A glutamate stood out as the only acidic residue in a largely helical patch of leucines and basic side chains. That patch was the binding site on the target, the protein component of ribonuclease P from an unclassified Demequina, and the binder was a 115-residue nanobody. All structures and binding effects described here were predicted by computation, and none was measured in the laboratory.

Target sequence: MRRGSRSGRKTMVVYVERTGDASSIAGFAVSRAVGVAVVRNRVKRRLRAIAAELLPTLPAGTHLVVRALPPAAGSSYETLRRDLRDAASSALRKASL

Starting nanobody: QVQLVESGGALVQPGGSLRLSCAASGFTSPLNIVRWYRQAPGKEREWVAGMSRRLEFTSYEDSVKGRFTISRDDARNTVYLQMNSLKPEDTAVYYCNVLEDRNYWGQGTQVTVSS

The two are predicted to dock like this:
């Protein structure tokens, strides 16, 4: 059975799963509730950029899934960065314990 | 021109502590993504810890959480691994890795935990 956990912040929910795989991956879910296509694509691009910096620091075999919440649309890049960092930290801590 | 030099490896008793250093030279900016790996005899190299300076983020392999701490000194362009409560299973060659345009590796430093 895989071990998974999640942690939420104002702008997103981050899910973490530890697997037996050698590599880590990140996935993104940005629903219509976040906004129109242009807005959703901008949010997704920003989250992808943050995850690209985070992913190399994660334990081997970590699958990271980021689900954007509606407040992400109006939030600054730095707010998204802080929320992703903090939610990922919390989710990883929960998965270990 | 780019060089990473690990130091601080030693022989210690179980329960002891060591601080490893990774001194970087030849890089044009402060290090950002730095990882520590280790390789025990007859085993594959395994990830131990990682950090991102820009994200102010650190992470650790489960078996070392609470015992090992990664930190940095940007003025010296040096990254550290503080290792506490050392166990015989921590015995390995420890390698510093910097991810920039590609992976850069040091030569490694030997840590031996034995009575």
């Amino acid at each position: 059975m895989r071990r998974g956990s999640r942690s939420g912040r104002k702008t997103m929910v981050v899910y973490v799963e530890r697997t037996g795989d050698a590599s880590s991956i990140a996935g993104f879910a940005v629903s219509r509730a976040v906004g129109v296509a242009v807005v959703r694509n901008r949010v997704k691009r920003r989250l992808r950029a943050i995850a690209a910096e985070l992913l190399p620091t994660l334990p081997a075999g970590t699958h990271l899934v980021v689900r954007a919440l509606p407040p992400a649309a109006g939030s600054s890049y730095e707010t998204l960065r802080r929320d992703l960092r903090d939610a990922a930290s919390s989710a990883l801590r929960k998965a270990s314990l | 021109q780019v060089q990473l030099v690990e130091s601080g490896g030693a022989l210690v008793q179980p329960g002891g502590s060591l601080r490893l250093s990774c001194a970087a030279s030849g890089f044009t900016s402060p290090l950002n993504i730095v990882r520590w790996y280790r390789q025990a005899p007859g085993k594959e190299r395994e990830w131990v810890a990682g950090m991102s300076r820009r994200l102010e983020f650190t992470s650790y392999e489960d078996s070392v959480k609470g015992r090992f701490t990664i930190s940095r000194d940007d003025a010296r362009n040096t990254v550290y691994l503080q290792m506490n409560s050392l166990k015989p299973e921590d015995t390995a060659v420890y390698y510093c890795n910097v991810l920039e345009d590609r992976n850069y590796w040091g030569q490694g430093t030997q840590v031996t935990v034995s009575s």

Residues were numbered sequentially along each chain, without an antibody numbering scheme. In the starting model, the target's glutamate, E53, formed a hydrogen bond with binder N32 in CDR1 and a salt bridge with binder R54 in CDR2. The same CDR2 loop laid L55 and F57 against the target's helices, while binder I33, R35 and L99 gathered around target P56. This nanobody was the first working design, the standard against which mutants were judged until one bettered it.

The first edit was L55A, and the predicted hold on the target became far looser. Binder L55 had rested against target E53, L54 and R81, with a backbone hydrogen bond to R85. With alanine, the model could not place the binder reliably. A lone methyl group probably left too much of that surface uncovered.

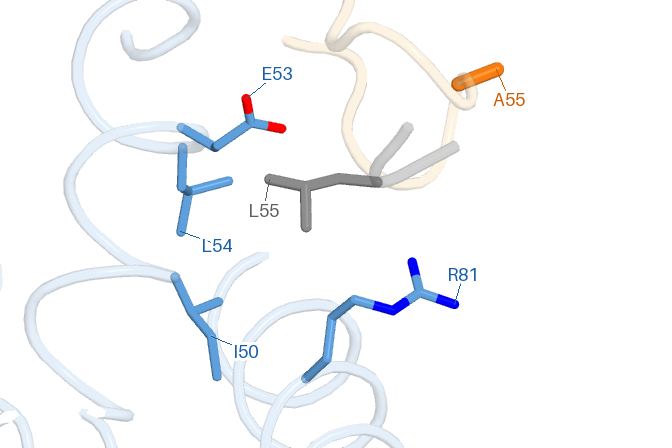
L55A laid onto the earlier pose, with the old side chain gray, the new one orange, and target I50, E53, L54 and R81 blue. Dashes in these pictures mark polar contacts in a single prediction; the text follows the consensus of the predictions, so the two can differ.

Compared with the working design, F57L was predicted to reduce affinity sharply. The binder's phenylalanine had spanned target L54, T57, L58, R85 and S89, and the mutant had no dependable bound arrangement. Leucine kept the hydrophobic character but, with these neighbours, apparently could not replace the broad ring.

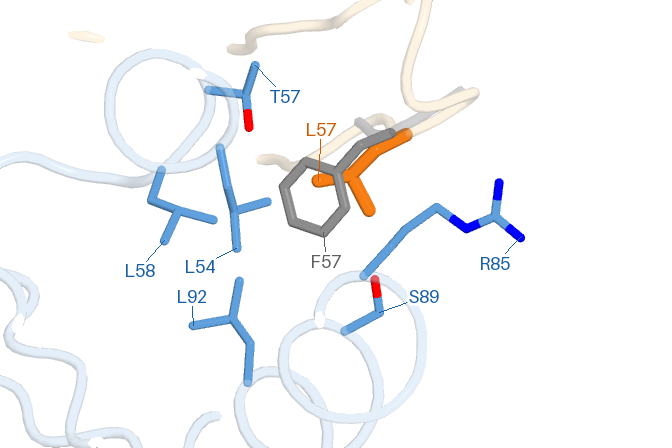
F57L beside target L54, T57, L58, R85, S89 and L92.

For S52N, L55W and F57L together, the computed effect was strongly unfavorable for binding. Binder S52 had only grazed target E53 and T57, whereas L55 and F57 had supplied much of the packing in CDR2. No convincing complex emerged. F57L had been damaging alone, so the result said little about the other two edits.

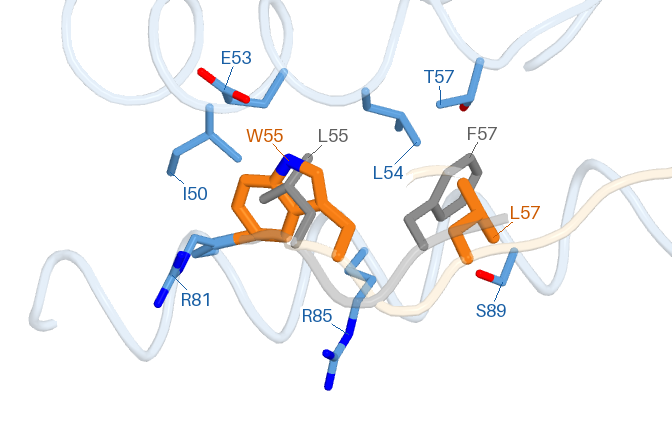
L55W and F57L near target I50, E53, L54, T57, R85 and S89.

Once M51N, L55K and S59K were made, the modelled interaction was severely undermined. Binder M51 had lightly touched target T57, S59 had hydrogen-bonded to that residue's backbone, and L55 had lain by target R81 and R85. Adding lysines near a basic surface may have been costly, but the mutant's placement was uncertain and no single edit could be blamed.

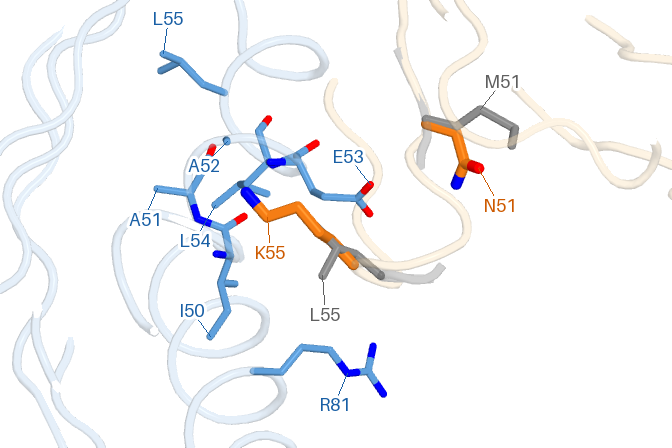
L55K and M51N laid onto the earlier pose, near target I50, E53, L54 and R81.

According to the structural model, L55W alone greatly decreased binding. The leucine's fit against target E53, L54 and R81 gave way to no well-defined complex. A plausible reading was that the interface, as it then stood, could not accommodate the much larger indole ring.

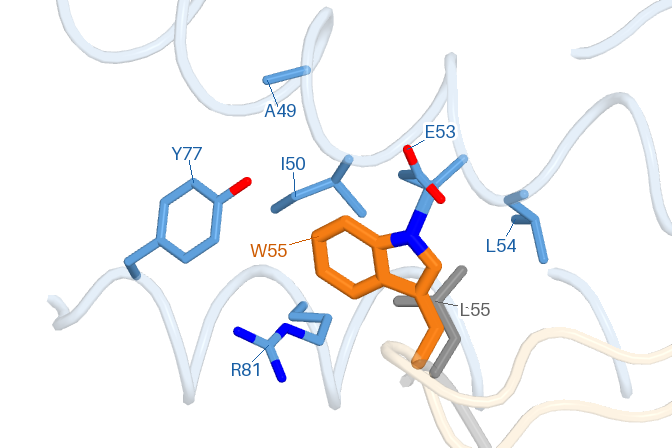
L55W among target I50, E53, L54, Y77 and R81.

Introducing S29G gave essentially no shift in predicted binding. Neither serine nor glycine at this CDR1 position made lasting contact with the target, which probably explained the tolerance. Binder K65 lost its contact with target S96 at no evident cost. The edit was not carried forward.

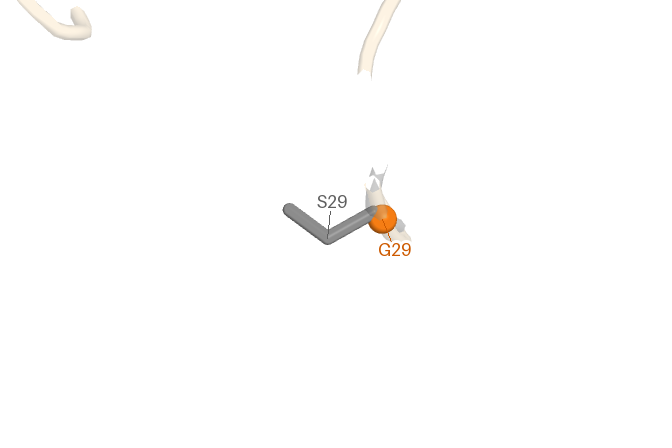
S29G, with no target residue close enough to be drawn.

The next edit was S52N alone, and the predicted hold became looser. Where the binder's serine had brushed target E53 and T57, asparagine made a hydrogen bond to the backbone of E53. The contacts did not explain the decline, although a new hydrogen bond need not repay the cost of taking a polar group out of water.

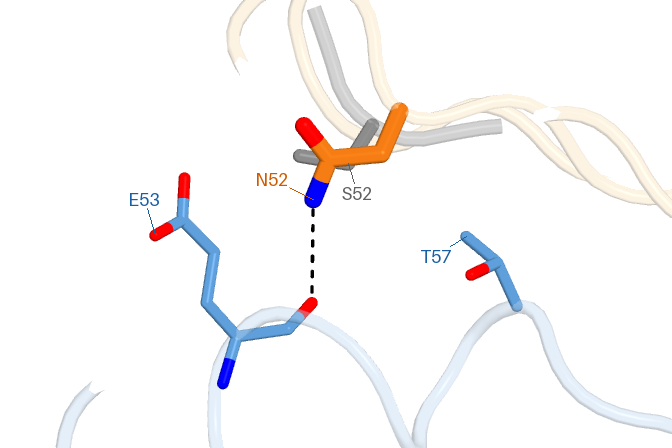
S52N next to target E53 and T57.

Relative to the working design, N32Y was predicted to reduce affinity. Binder N32 had hydrogen-bonded to target E53, and tyrosine found no stable partner. Elsewhere, binder F57 lost target T57, binder D62 lost its salt bridge to target R18, and binder K65 lost target S96. Such scattered changes suggested that the whole nanobody had shifted a little.

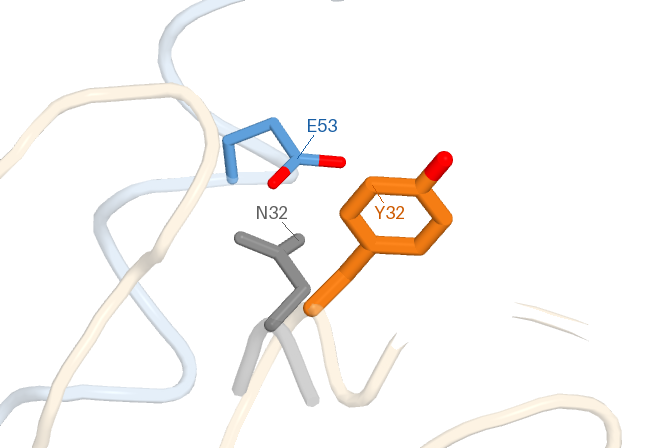
N32Y next to target E53.

For S52H, R54G and S59G, the computed effect was heavily unfavorable. The edits put a ring where binder S52 had skimmed the surface, removed the arginine paired with target E53, and removed the serine bonded to the backbone of target T57. The model settled on no trustworthy arrangement, and any of these changes could have contributed.

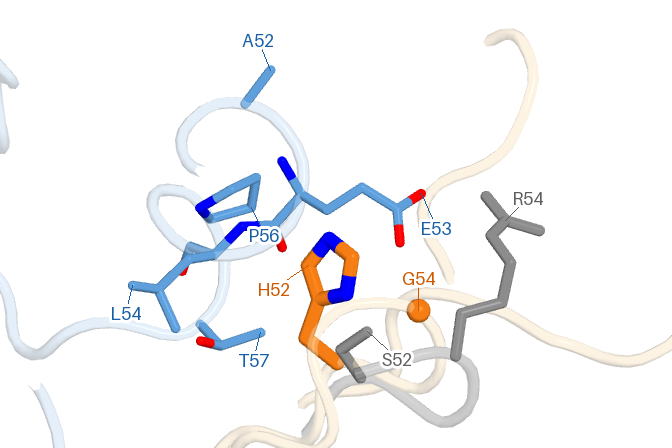
S52H and R54G laid onto the earlier pose, near target E53, L54, P56 and T57.

Once N32G was made, the predicted interaction was badly weakened. Glycine removed the amide that had bonded to target E53, and the binder no longer had a clear position. Together with the tyrosine mutant, this suggested that the starting design benefited from that hydrogen bond, or from the shape asparagine gave CDR1.

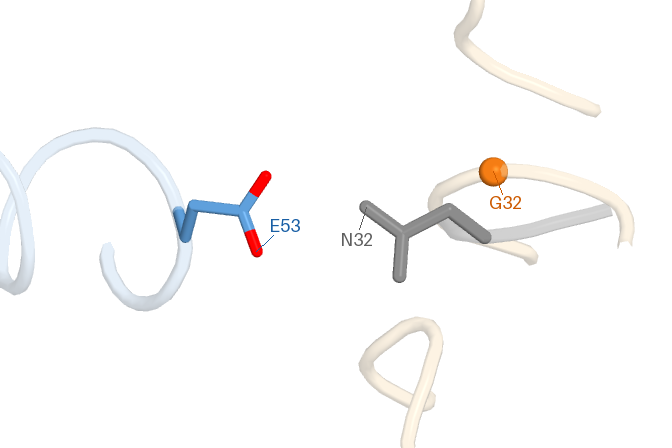
N32G laid onto the earlier pose, beside target E53.

In the structural model, L55V left binding about the same. Valine kept target E53 and L54, exchanged R81 for I50, and packed against R85 where leucine had made a backbone hydrogen bond. Binder E56 also gained packing with target R85, and binder F57 with target L92. A branched hydrophobic side chain seemed sufficient where alanine had not been, but the working design kept its leucine.

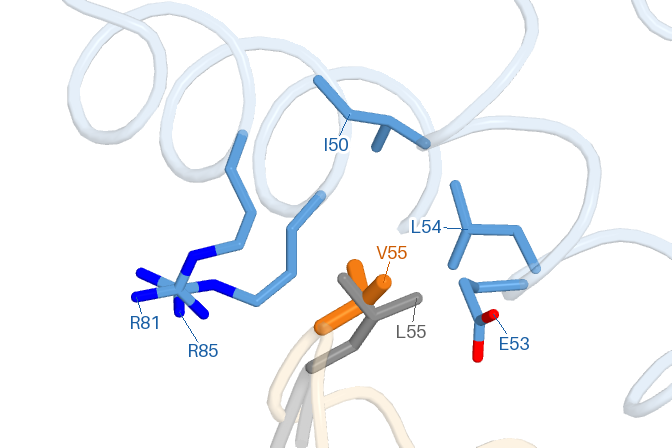
L55V among target I50, E53, L54, R81 and R85.

Introducing S52D brought a steep decline in predicted binding. The binder's small, neutral serine had sat just within reach of target E53 and T57, and aspartate yielded no credible complex. Repulsion from the glutamate, or the cost of burying a charge, was a likely cause.

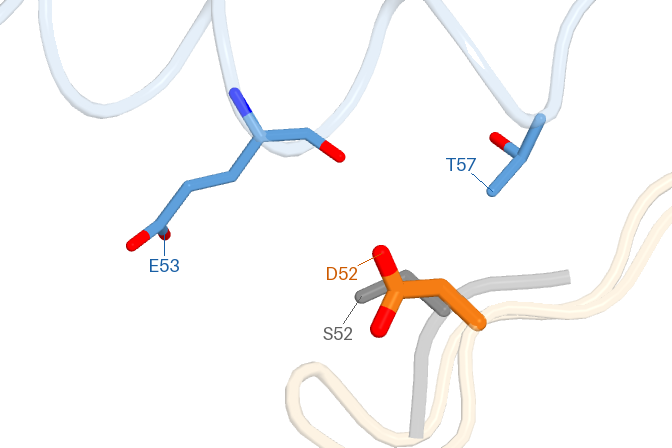
S52D next to target E53 and T57.

The next mutant combined M51V, R54D and S59H, and its predicted hold was far looser. Binder R54 had paired with target E53, so aspartate reversed a complementary charge. The other edits replaced binder residues that had touched target T57 or bonded to its backbone. With no reliable structure and no single-edit comparison, their effects could not be separated.

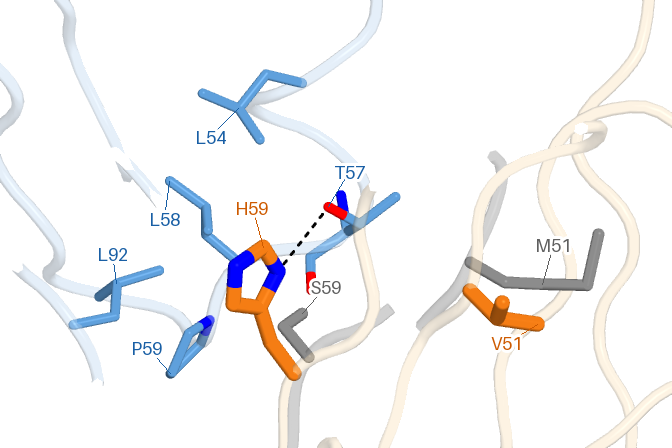
S59H and M51V near target L54, T57, L58, P59 and L92.

Compared with the working design, S52N, F57L and S59I together were predicted to enhance affinity. Binder N52 went beyond serine's light touch, bonding to the backbone of target E53 and both bonding to and packing against T57. Binder L57 kept only target L54 and S89 from the ring's footprint. Binder I59 gave up serine's bond to the target T57 backbone and lay against target L58 and L92. The gain came despite the loss of salt bridges from binder R54 to target E53 and binder D62 to target R18, and of packing between binder W47 and target L58.

S52N and F57L had each hurt alone, so context mattered. Isoleucine may have covered hydrophobic surface vacated by the phenylalanine, but S59I was never tried alone and the credit belonged to the combination. This mutant became the working design.

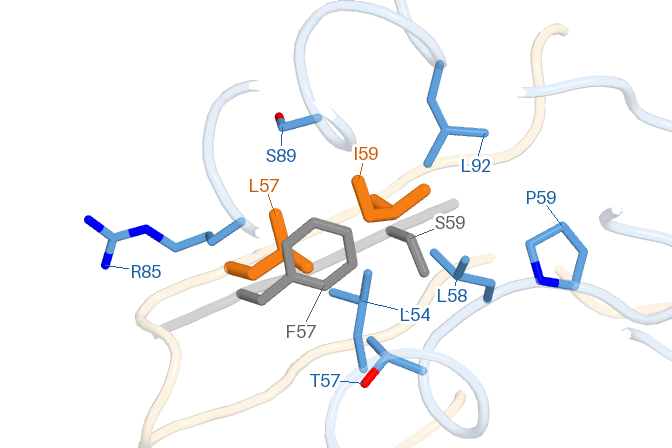
F57L and S59I beside target L54, T57, L58, S89 and L92.

For G50A, made on this new background, the computed effect was favorable for binding. Glycine and alanine at this CDR2 position both only grazed target T57, and binder L55 lost its backbone hydrogen bond to target R85, so the contacts offered no clear explanation. The methyl group may have filled a small gap or steadied the backbone. The edit joined the working design.

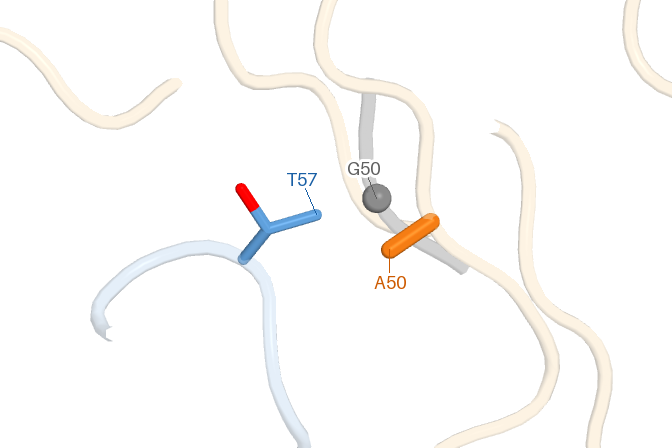
G50A next to target T57.

Once A50N was made, the modelled interaction was greatly undermined. Alanine had just reached target T57, whereas asparagine left the binder without a well-supported position. The space probably suited a methyl group but not a larger, polar amide. The working design retained A50.

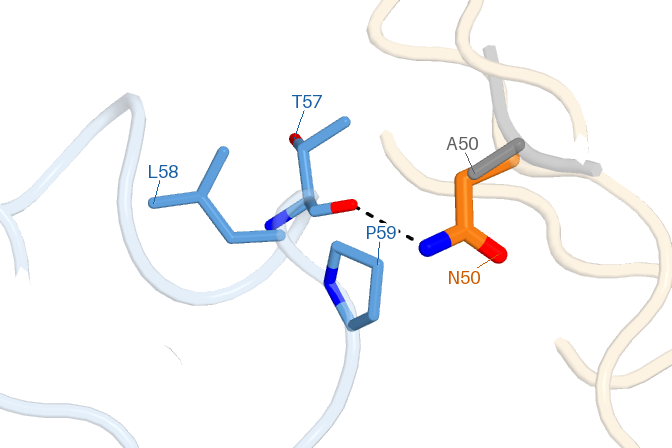
A50N near target T57, L58 and P59.

According to the structural model, L55W, made this time on the updated working design, increased binding. Leucine had lain against target E53, L54, R81 and R85. Tryptophan let go of R81, kept the others, reached target I50 and L84, and hydrogen-bonded to E53. Its neighbours adjusted too: binder E56 gained a backbone hydrogen bond to target R93, binder L57 met the same arginine, and binder I59 moved from target L92 to L97.

An indole offers a broad nonpolar face and a hydrogen-bond donor, a good match for hydrophobic residues beside a glutamate. Yet it had fared very poorly earlier, even alongside S52N and F57L. That triple mutant lacked only A50 and I59, suggesting that one or both let the loop seat the ring. W55 was carried forward.

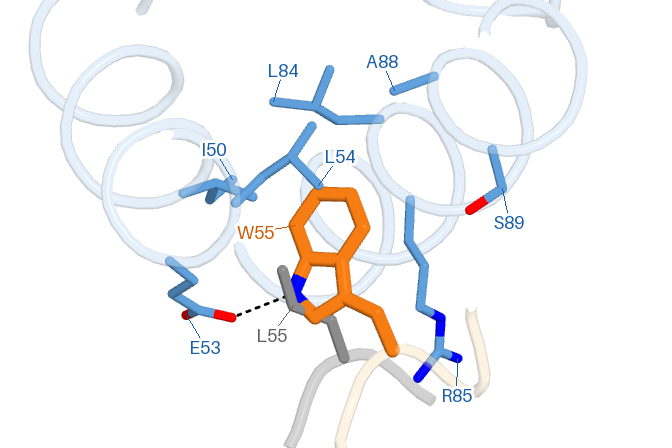
L55W among target I50, E53, L54, L84, R85 and A88.

Introducing L57Q produced a large decline in predicted binding. Binder L57 had nestled against target S89 and R93, and with glutamine no dependable complex was found. The two side chains are of broadly similar size, so the likely problem was a polar amide close to the target's leucines. The edit was dropped.

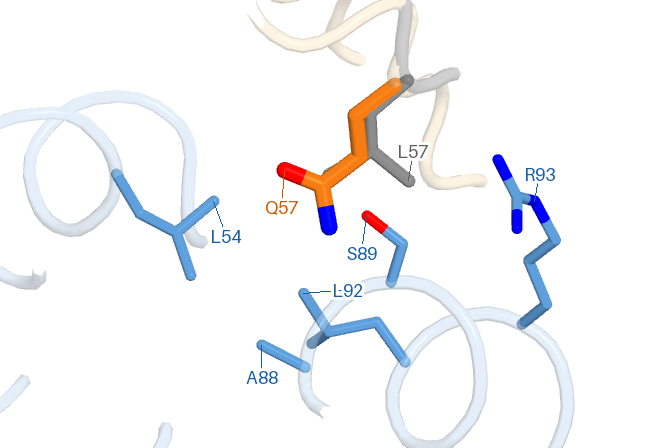
L57Q laid onto the earlier pose, near target L54, S89, L92 and R93.

The best design overall carried G50A, S52N, L55W, F57L and S59I, all in CDR2. It was predicted to bind far better than the starting nanobody, and its interface was modelled with confidence.

Final nanobody: QVQLVESGGALVQPGGSLRLSCAASGFTSPLNIVRWYRQAPGKEREWVAAMNRRWELTIYEDSVKGRFTISRDDARNTVYLQMNSLKPEDTAVYYCNVLEDRNYWGQGTQVTVSS

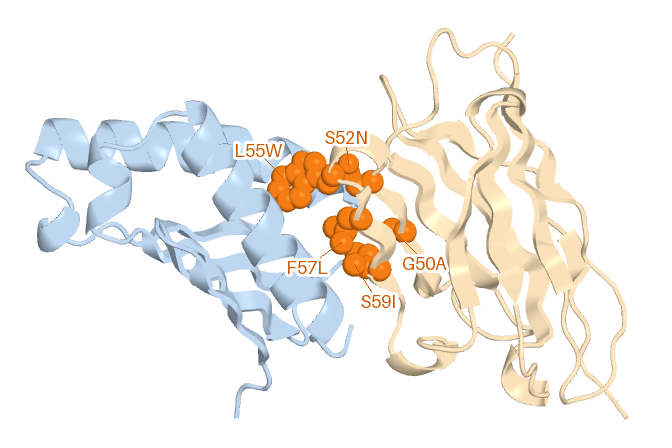
The whole final complex, with the target pale blue, the binder pale orange, and side chains that differ from the start as orange spheres.

The predictions favored a binder whose CDR2 covered the target's hydrophobic surface and added well-placed hydrogen bonds. Binder position 55 needed a hydrophobic side chain larger than alanine, with tryptophan preferred once its neighbours had changed. Leucine at 57 and isoleucine at 59 extended the packing to target S89, R93, L58 and L97. Next to target T57, the models preferred a small alanine at binder position 50 and, as part of the combination, a neutral asparagine at 52. Around this core, binder I33, R35 and L99 held target P56, while framework W47, D62 and K65 engaged the target's C-terminal end.

The predictions disfavored an acid at binder position 52, an amide at 50 or 57 and, in the starting design, tyrosine or glycine at 32. The starting salt bridges to target E53 and R18 were absent from the final interface. Above all, the models favored N52, W55 and L57 only in suitable company, since each had lowered predicted binding when placed alone in the starting nanobody.